Nanobody mutations against a Bacillaceae iron-sulfur cluster biosynthesis family protein

Target, an iron-sulfur cluster biosynthesis family protein from Bacillaceae: MYIEWTERAADKIADKIQGQEGFLQLKYDTDGCGCVVSGVTALWLVNELDEGNERVETNGISLYVEKSKMIFLDEVMKIDFVPEANSFQLKSPNQILNPRMSYFNKI

Starting nanobody, numbered sequentially rather than by an antibody scheme: QLQLVESGGGLVQAGGSLRLSCTASGSVADMGWFRQGPGKEREFVAYIIFSNGNTYYADSVKGRFTISRDNAKNTLYLQMNSLKSEDTAVYYCAATPSRTGGHWKVWGKGTRVTVSS

Predicted starting complex, target first:
């Protein structure tokens, strides 16, 4: 799995983190619906990772993804930042996985 | 234990230039510069990815500051040009260790930059 940050998304995520130590996850969150196949992606800053997380190669800040959730994601993805919406966007050559992806500080 | 040592801070006149250095004692995935001005919160300045050399900057320093590295010396640099009084701060080097991860988990003690008008 490879995830590309656009230049503006890489600049923006570093600005949002502001030097807080932690791990940045691409989270596939199913808690809102109780349905695994209807999860929503988000960026989470966390202070600890459980065993189920795998480091994903990127061109920028490293991301962690839950291995059990990789089946719901694509092999190559891009994270962009949409200034007008003040939100990130997750997409691949095949689909737009999340047109308005939020960042959450979970520390 | 990964350690970071900054150097190169000092007093400089507005419009001048200064080069900061930071040497890491171990393997890093990325390194960056942060700063804290008087009475302000710490802010992001720039970072670089060690594996590919990609660089990223805060908007306030784009075009004036250049981050770079020397892999052989395991050293991070920040070239600061066209300095302004608002660049006055303690500048911190931070790193993400290659093996354990955790973004900007390791920090230096900082080097002071004062820009006089």
């Amino acid at each position: 799995m490879y995830i590309e940050w656009t230049e503006r998304a890489a600049d923006k995520i570093a600005d949002k983190i502001q030097g807080q130590e932690g791990f940045l996850q691409l989270k596939y969150d199913t808690d809102g619906c109780g349905c695994v196949v209807s999860g929503v992606t988000a960026l989470w800053l966390v202070n600890e990772l459980d065993e189920g997380n795998e480091r994903v190669e990127t061109n920028g800040i490293s991301l962690y993804v839950e291995k059990s959730k990789m089946i719901f994601l694509d092999e190559v993805m891009k994270i962009d930042f949409v200034p007008e919406a003040n939100s990130f966007q997750l997409k691949s050559p095949n689909q737009i996985l999340n047109p308005r992806m939020s960042y959450f500080n979970k520390i | 234990q990964l350690q970071l040592v900054e150097s190169g801070g000092g007093l400089v006149q507005a419009g001048g230039s200064l080069r900061l250095s930071c040497t890491a004692s171990g393997s890093v995935a990325d390194m960056g510069w942060f700063r804290q001005g008087p009475g302000k919160e710490r802010e992001f300045v720039a970072y670089i990815i060690f594996s590919n050399g990609n660089t990223y900057y805060a908007d306030s320093v784009k075009g004036r500051f250049t981050i770079s590295r020397d892999n052989a010396k395991n050293t991070l640099y920040l070239q600061m040009n066209s300095l302004k009084s608002e660049d006055t701060a303690v500048y911190y080097c931070a790193a993400t260790p290659s093996r354990t991860g955790g973004h900007w988990k390791v920090w230096g003690k900082g080097t002071r930059v004062t820009v006089s008008s």

All structures and binding outcomes here were computed, so none should be taken as a measurement.

1. The first mutant had valine in place of the binder's Tyr47 and lysine in place of Ile49. Tyr47 had hydrogen-bonded to the target's Ala10 backbone and packed against Ala14 and Ile61, while Ile49 rested on target Gly60. Predicted binding held about steady, so the start remained the running best. The nanobody docked differently, however, with Val47 grazing target Ile71 and Lys49 engaging target Asp74 and the Leu73 backbone, so this said little about the original site.

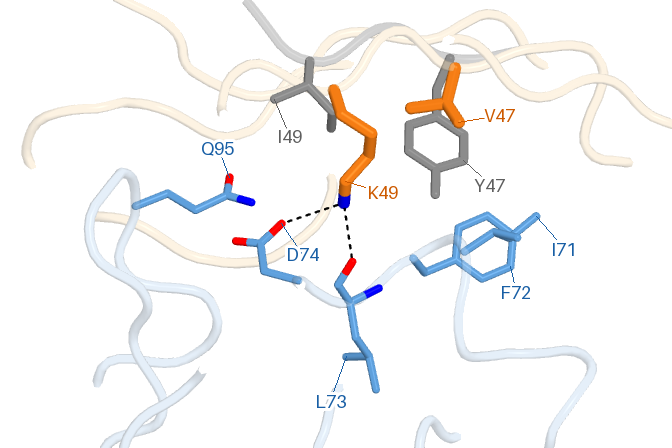
Mutations to Val47 and Lys49 (orange) with the old side chains (gray) overlaid on the new pose, near target Ile71, Leu73 and Asp74 (blue). Dashes in these pictures mark polar contacts in a single prediction; the text counts only contacts that most of the models share.

2. Next came methionine in place of Thr100, which grazed target Phe23, and tryptophan in place of His103. The histidine had contacted target Phe23, Leu24, Ile61 and Ser62, with hydrogen bonds to the Gly22 and Ser62 backbones. Once both were introduced, the modelled interaction weakened. No reliable pose emerged; tryptophan may have been too bulky, but neither mutation was tested alone.

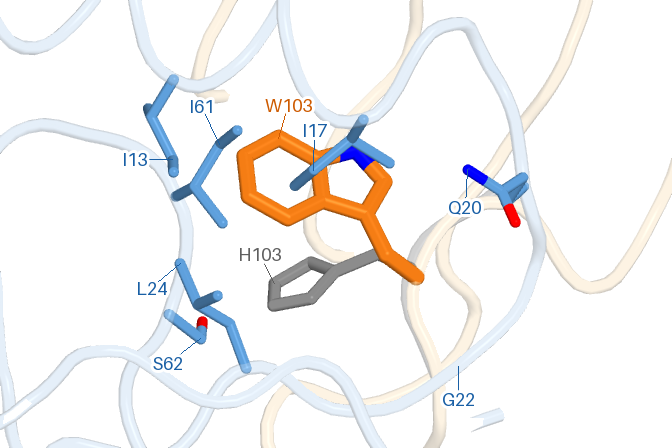
Tryptophan in place of His103, overlaid on the earlier pose near target Gly22, Leu24 and Ile61.

3. Tyrosine went in place of Lys105, which lay against target Glu21. This mutant was predicted to associate less readily than the running best. Its placement was uncertain, but a flexible, positive side chain plausibly suited the glutamate better than a ring.

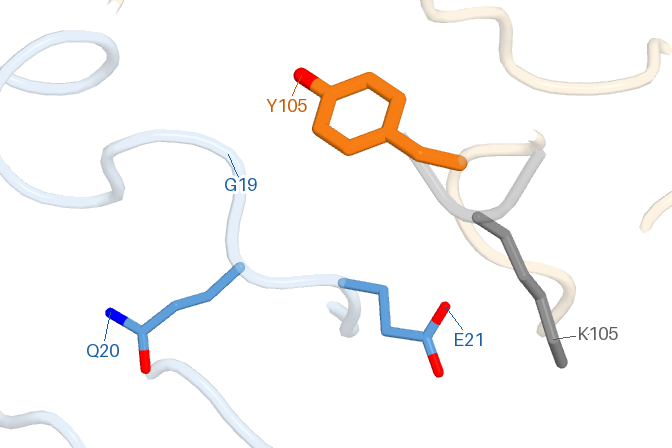
Tyrosine in place of Lys105, overlaid on the earlier pose near target Glu21.

4. Phenylalanine went in place of Tyr56, which packed against target Glu7 and Ala10 and hydrogen-bonded to the Asn59 backbone. For this mutation, predicted binding was lower, with no dependable pose. Only the hydroxyl had been removed, suggesting that its polar contact mattered.

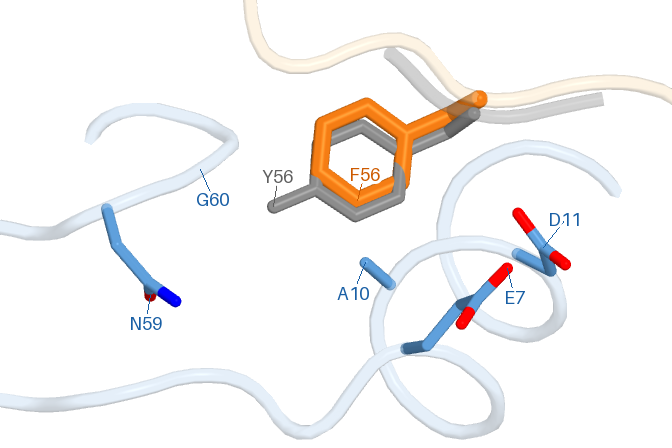
Phenylalanine in place of Tyr56, near target Glu7, Ala10 and Asn59.

5. Phenylalanine in place of Tyr47 removed the hydroxyl that bonded to the backbone of Ala10, in a target helix. The computed interaction weakened, and the pose was unresolved. Apparently a ring alone was not enough here either.

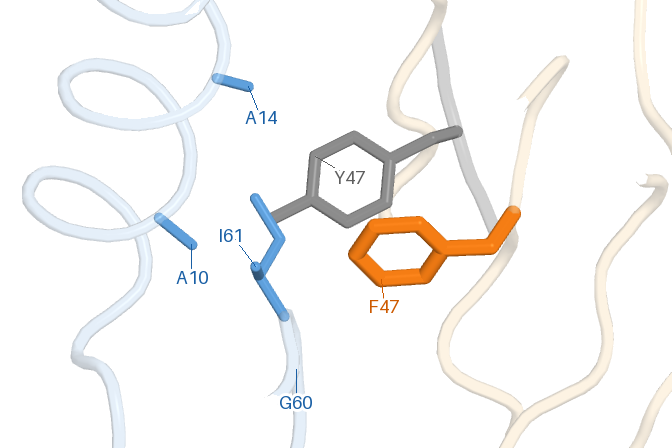
Phenylalanine in place of Tyr47, near target Ala10, Ala14 and Ile61.

6. Lysine went in place of Asn52, which hydrogen-bonded to the backbone of Asn59 in a target loop. The mutant was expected to associate less readily and could not be placed reliably. Lysine was probably too long to reproduce the short amide's bond.

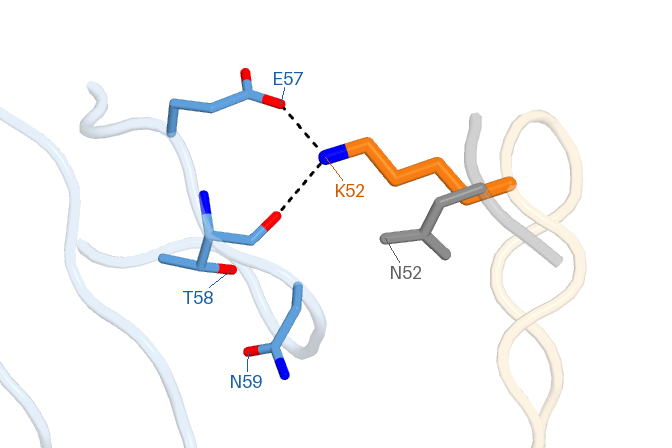
Lysine in place of Asn52, near target Glu57, Thr58 and Asn59.

7. Serine in place of Asn52 and leucine in place of Tyr56 changed two hydrogen-bond partners of target Asn59 together. Predicted binding was lower, without a trustworthy pose. That fitted the earlier single mutants at these positions, though each mutation's share was unknown.

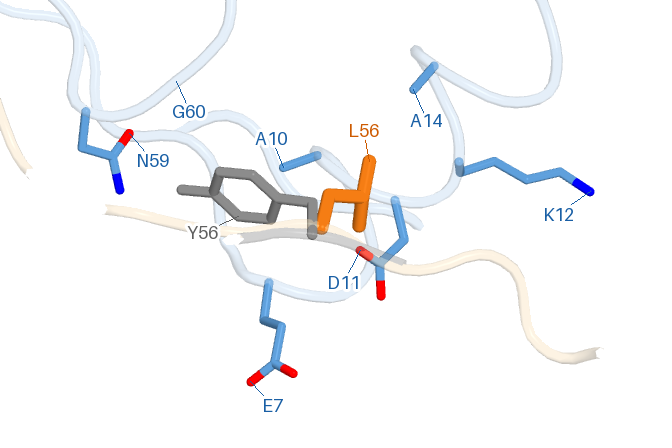
Leucine in place of Tyr56, overlaid on the earlier pose near target Glu7, Ala10 and Asn59.

8. Arginine went in place of Gly102, which only brushed target Gly22 and Phe23. Once it was introduced, the predicted interaction strengthened greatly, and this became the running best. Arg102 packed against target Glu21 and Phe23, formed a salt bridge with Glu21, and hydrogen-bonded to both backbone and side chain of target Asn47. Its reach and charge apparently outweighed the packing lost between binder His103 and target Leu24, and between binder Trp104 and target Ala14 and Ile17.

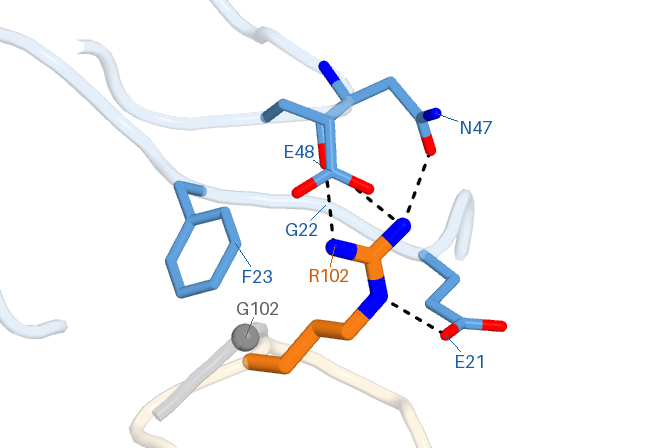
Arginine in place of Gly102, near target Glu21, Phe23 and Asn47.

9. With Arg102 carried forward, phenylalanine went in place of Trp104 and serine in place of Lys105, which touched target Gly19 and Glu21 respectively. The mutant was predicted to associate far less readily. Both new residues kept those partners, so the contacts did not explain the drop.

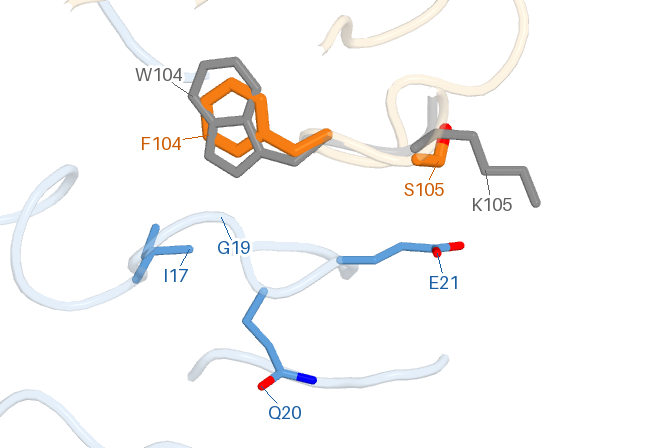
Mutations to Phe104 and Ser105, near target Gly19 and Glu21.

10. Serine went in place of Ile49, which covered target Gly60. For this mutation, computed binding was much lower, and no clear pose emerged. A small polar side chain probably could not cover the exposed glycine as isoleucine had.

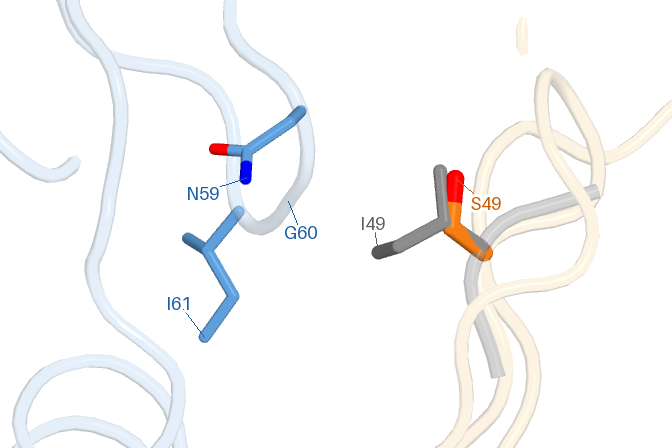
Serine in place of Ile49, near target Asn59, Gly60 and Ile61.

11. Leucine went in place of Tyr47, the partner of target Ala10, Ala14 and Ile61. With that change, the modelled interaction weakened. Leu47 made no hydrogen bond and only skimmed Ala14 and Ile61, suggesting that this pose needed tyrosine's reach and hydroxyl.

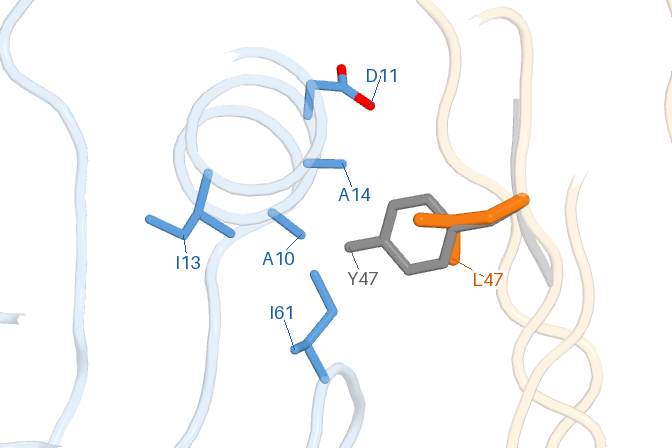
Leucine in place of Tyr47, near target Ala10, Ala14 and Ile61.

12. Tyrosine in place of Lys105, the neighbor of target Glu21, came up again, now alongside Arg102. This mutant was expected to associate far less readily than the running best and had no settled pose. Arg102's salt bridge to the same glutamate evidently did not make the lysine dispensable.

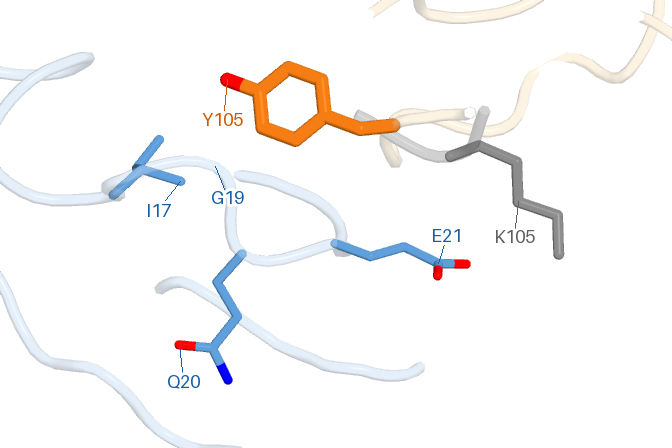
Tyrosine in place of Lys105, overlaid on the earlier pose near target Gly19, Gln20 and Glu21.

13. Asparagine went in place of Arg102, which held target Glu21, Phe23 and Asn47, and proline in place of Trp104, which lay on target Gly19. Predicted binding was far lower, with the docking uncertain. Asparagine could not form the salt bridge and proline may have distorted the binder's loop; either could have been responsible.

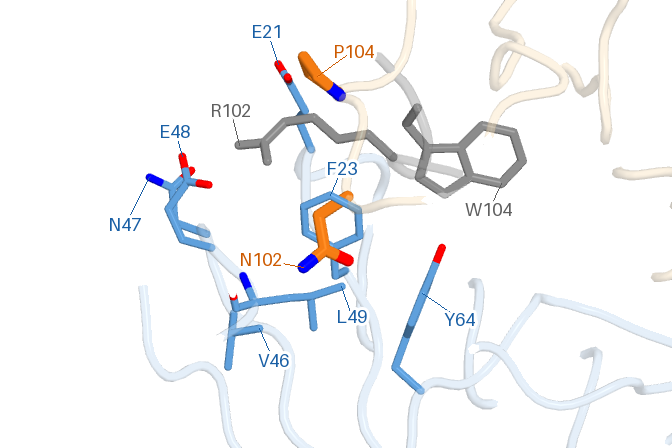
Mutations to Asn102 and Pro104, overlaid on the earlier pose near target Glu21, Phe23 and Asn47.

14. Alanine went in place of Gly101, which grazed target Phe23 and Tyr64, and arginine in place of Lys105, beside target Glu21. Once both were in, the computed interaction weakened sharply, leaving no reliable pose. The charge was preserved, so arginine's shape or the loss of glycine's flexibility may have been the cause.

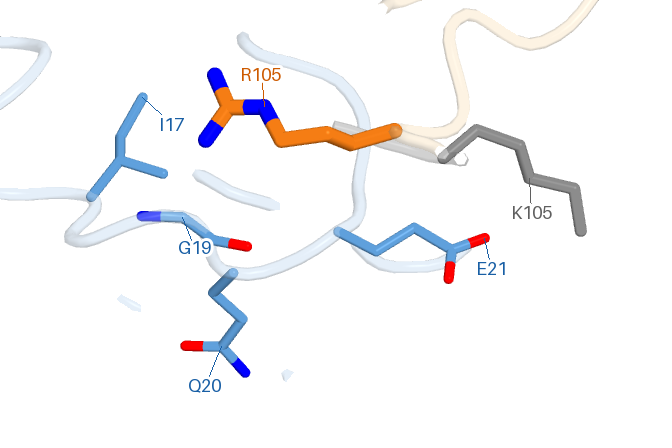
Arginine in place of Lys105, overlaid on the earlier pose near target Gln20 and Glu21.

15. Leucine went in place of Lys105, again changing the contact with target Glu21. The mutant was predicted to associate far less readily, and its position was unresolved. Hydrocarbon alone seemed a poor substitute for lysine beside an acidic residue.

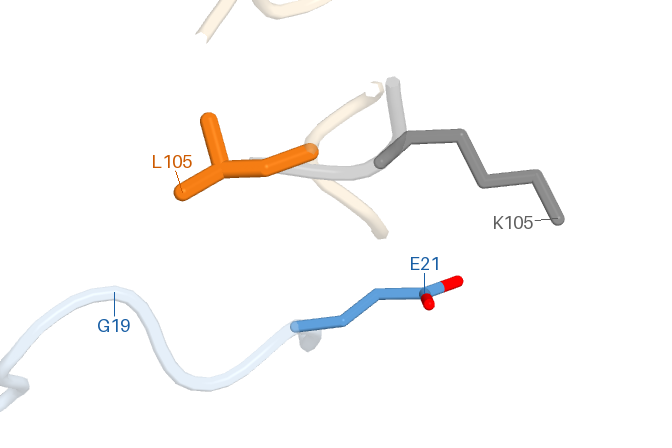
Leucine in place of Lys105, overlaid on the earlier pose near target Gly19 and Glu21.

16. Aspartate went in place of Ala29 and glutamate in place of Asp30; neither original residue had touched the target consistently. For this pair, predicted binding was higher, and both joined the running best. Asp29 formed a salt bridge with Arg55 on a target strand, while Glu30 reached target Ile61. Either contact could have helped by widening the interface.

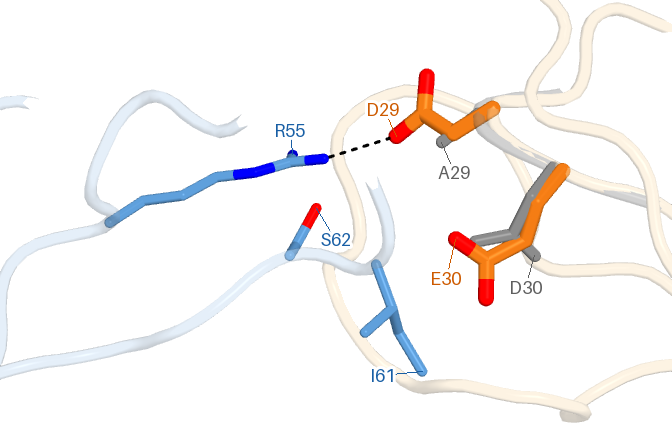
Mutations to Asp29 and Glu30, near target Arg55, Ile61 and Ser62.

17. Leucine went in place of His103, which packed against target Ile61 and Ser62 and bonded to the Gly22 and Ser62 backbones. Once it was introduced, the modelled interaction strengthened, giving a new running best. Leu103 kept the backbone bond to Gly22 and the packing on Ile61. Binder Glu30 now hydrogen-bonded to target Ser62 and binder Trp104 reached target Gln20, although Arg102 lost a salt bridge to target Glu48. A compact nonpolar side chain probably suited Ile61 better.

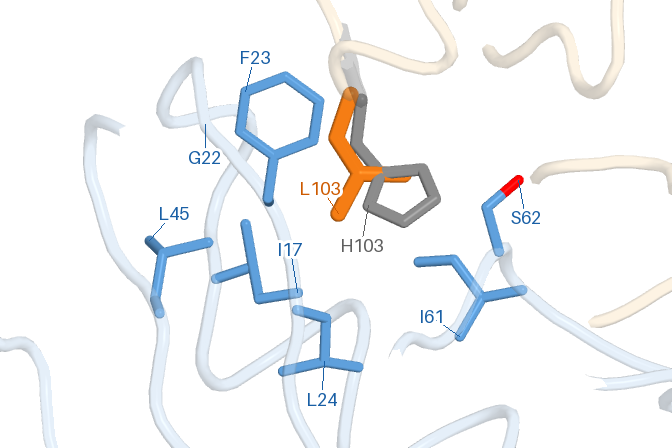
Leucine in place of His103, near target Gly22, Ile61 and Ser62.

18. Leucine went in place of Glu30, which touched target Ile61 and bonded to the backbone and side chain of Ser62. The mutant was predicted to associate about as readily as the running best, so Glu30 stayed. Leu30 only brushed Ile61, while binder Tyr47 gained packing there. Either that compensated, or the Ser62 bonds contributed little.

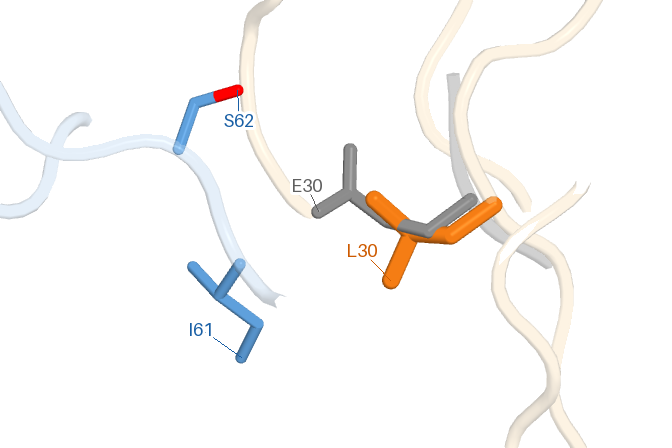
Leucine in place of Glu30, near target Ile61 and Ser62.

19. Threonine went in place of Trp104, which lay across target Gly19 and Gln20. For this mutation, computed binding was much lower, with no convincing pose. Threonine was probably too small to cover that stretch of loop.

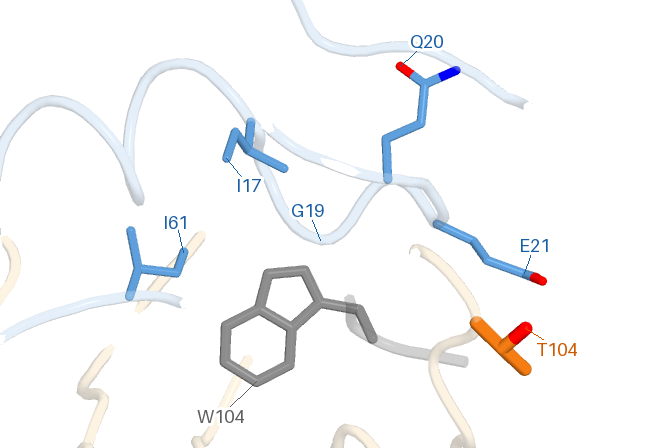
Threonine in place of Trp104, overlaid on the earlier pose near target Gly19 and Gln20.

The overall best was mutant 17, carrying Asp29, Glu30, Arg102 and Leu103. It had a confidently modelled interface and was predicted to bind far better than the start.

Final nanobody: QLQLVESGGGLVQAGGSLRLSCTASGSVDEMGWFRQGPGKEREFVAYIIFSNGNTYYADSVKGRFTISRDNAKNTLYLQMNSLKSEDTAVYYCAATPSRTGRLWKVWGKGTRVTVSS

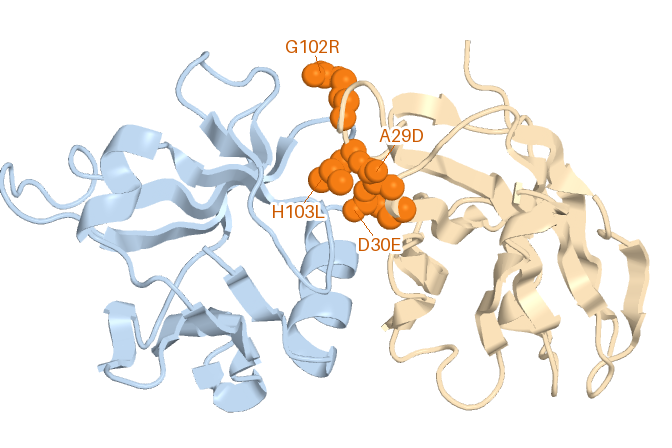
The final complex, with the target pale blue, the binder pale orange and side chains that differ from the start as orange spheres.

For this target, the predictions favored a binder that gripped the stretch from Gly19 to Phe23. That meant arginine at binder position 102 to reach target Glu21 and Asn47, leucine at 103 against target Ile61, a broad tryptophan ring at 104, and lysine at 105. Along the target's helix and its Asn59 to Ile61 loop, they favored hydroxyl-bearing tyrosines at binder positions 47 and 56, nonpolar isoleucine at 49 and a short amide at 52. The acidic pair at 29 and 30 extended the interface to target Arg55 and Ile61, though position 30 also tolerated leucine. The predictions argued against stripping the tyrosine hydroxyls, putting small polar residues at 49 or 104, or placing an uncharged side chain at 105.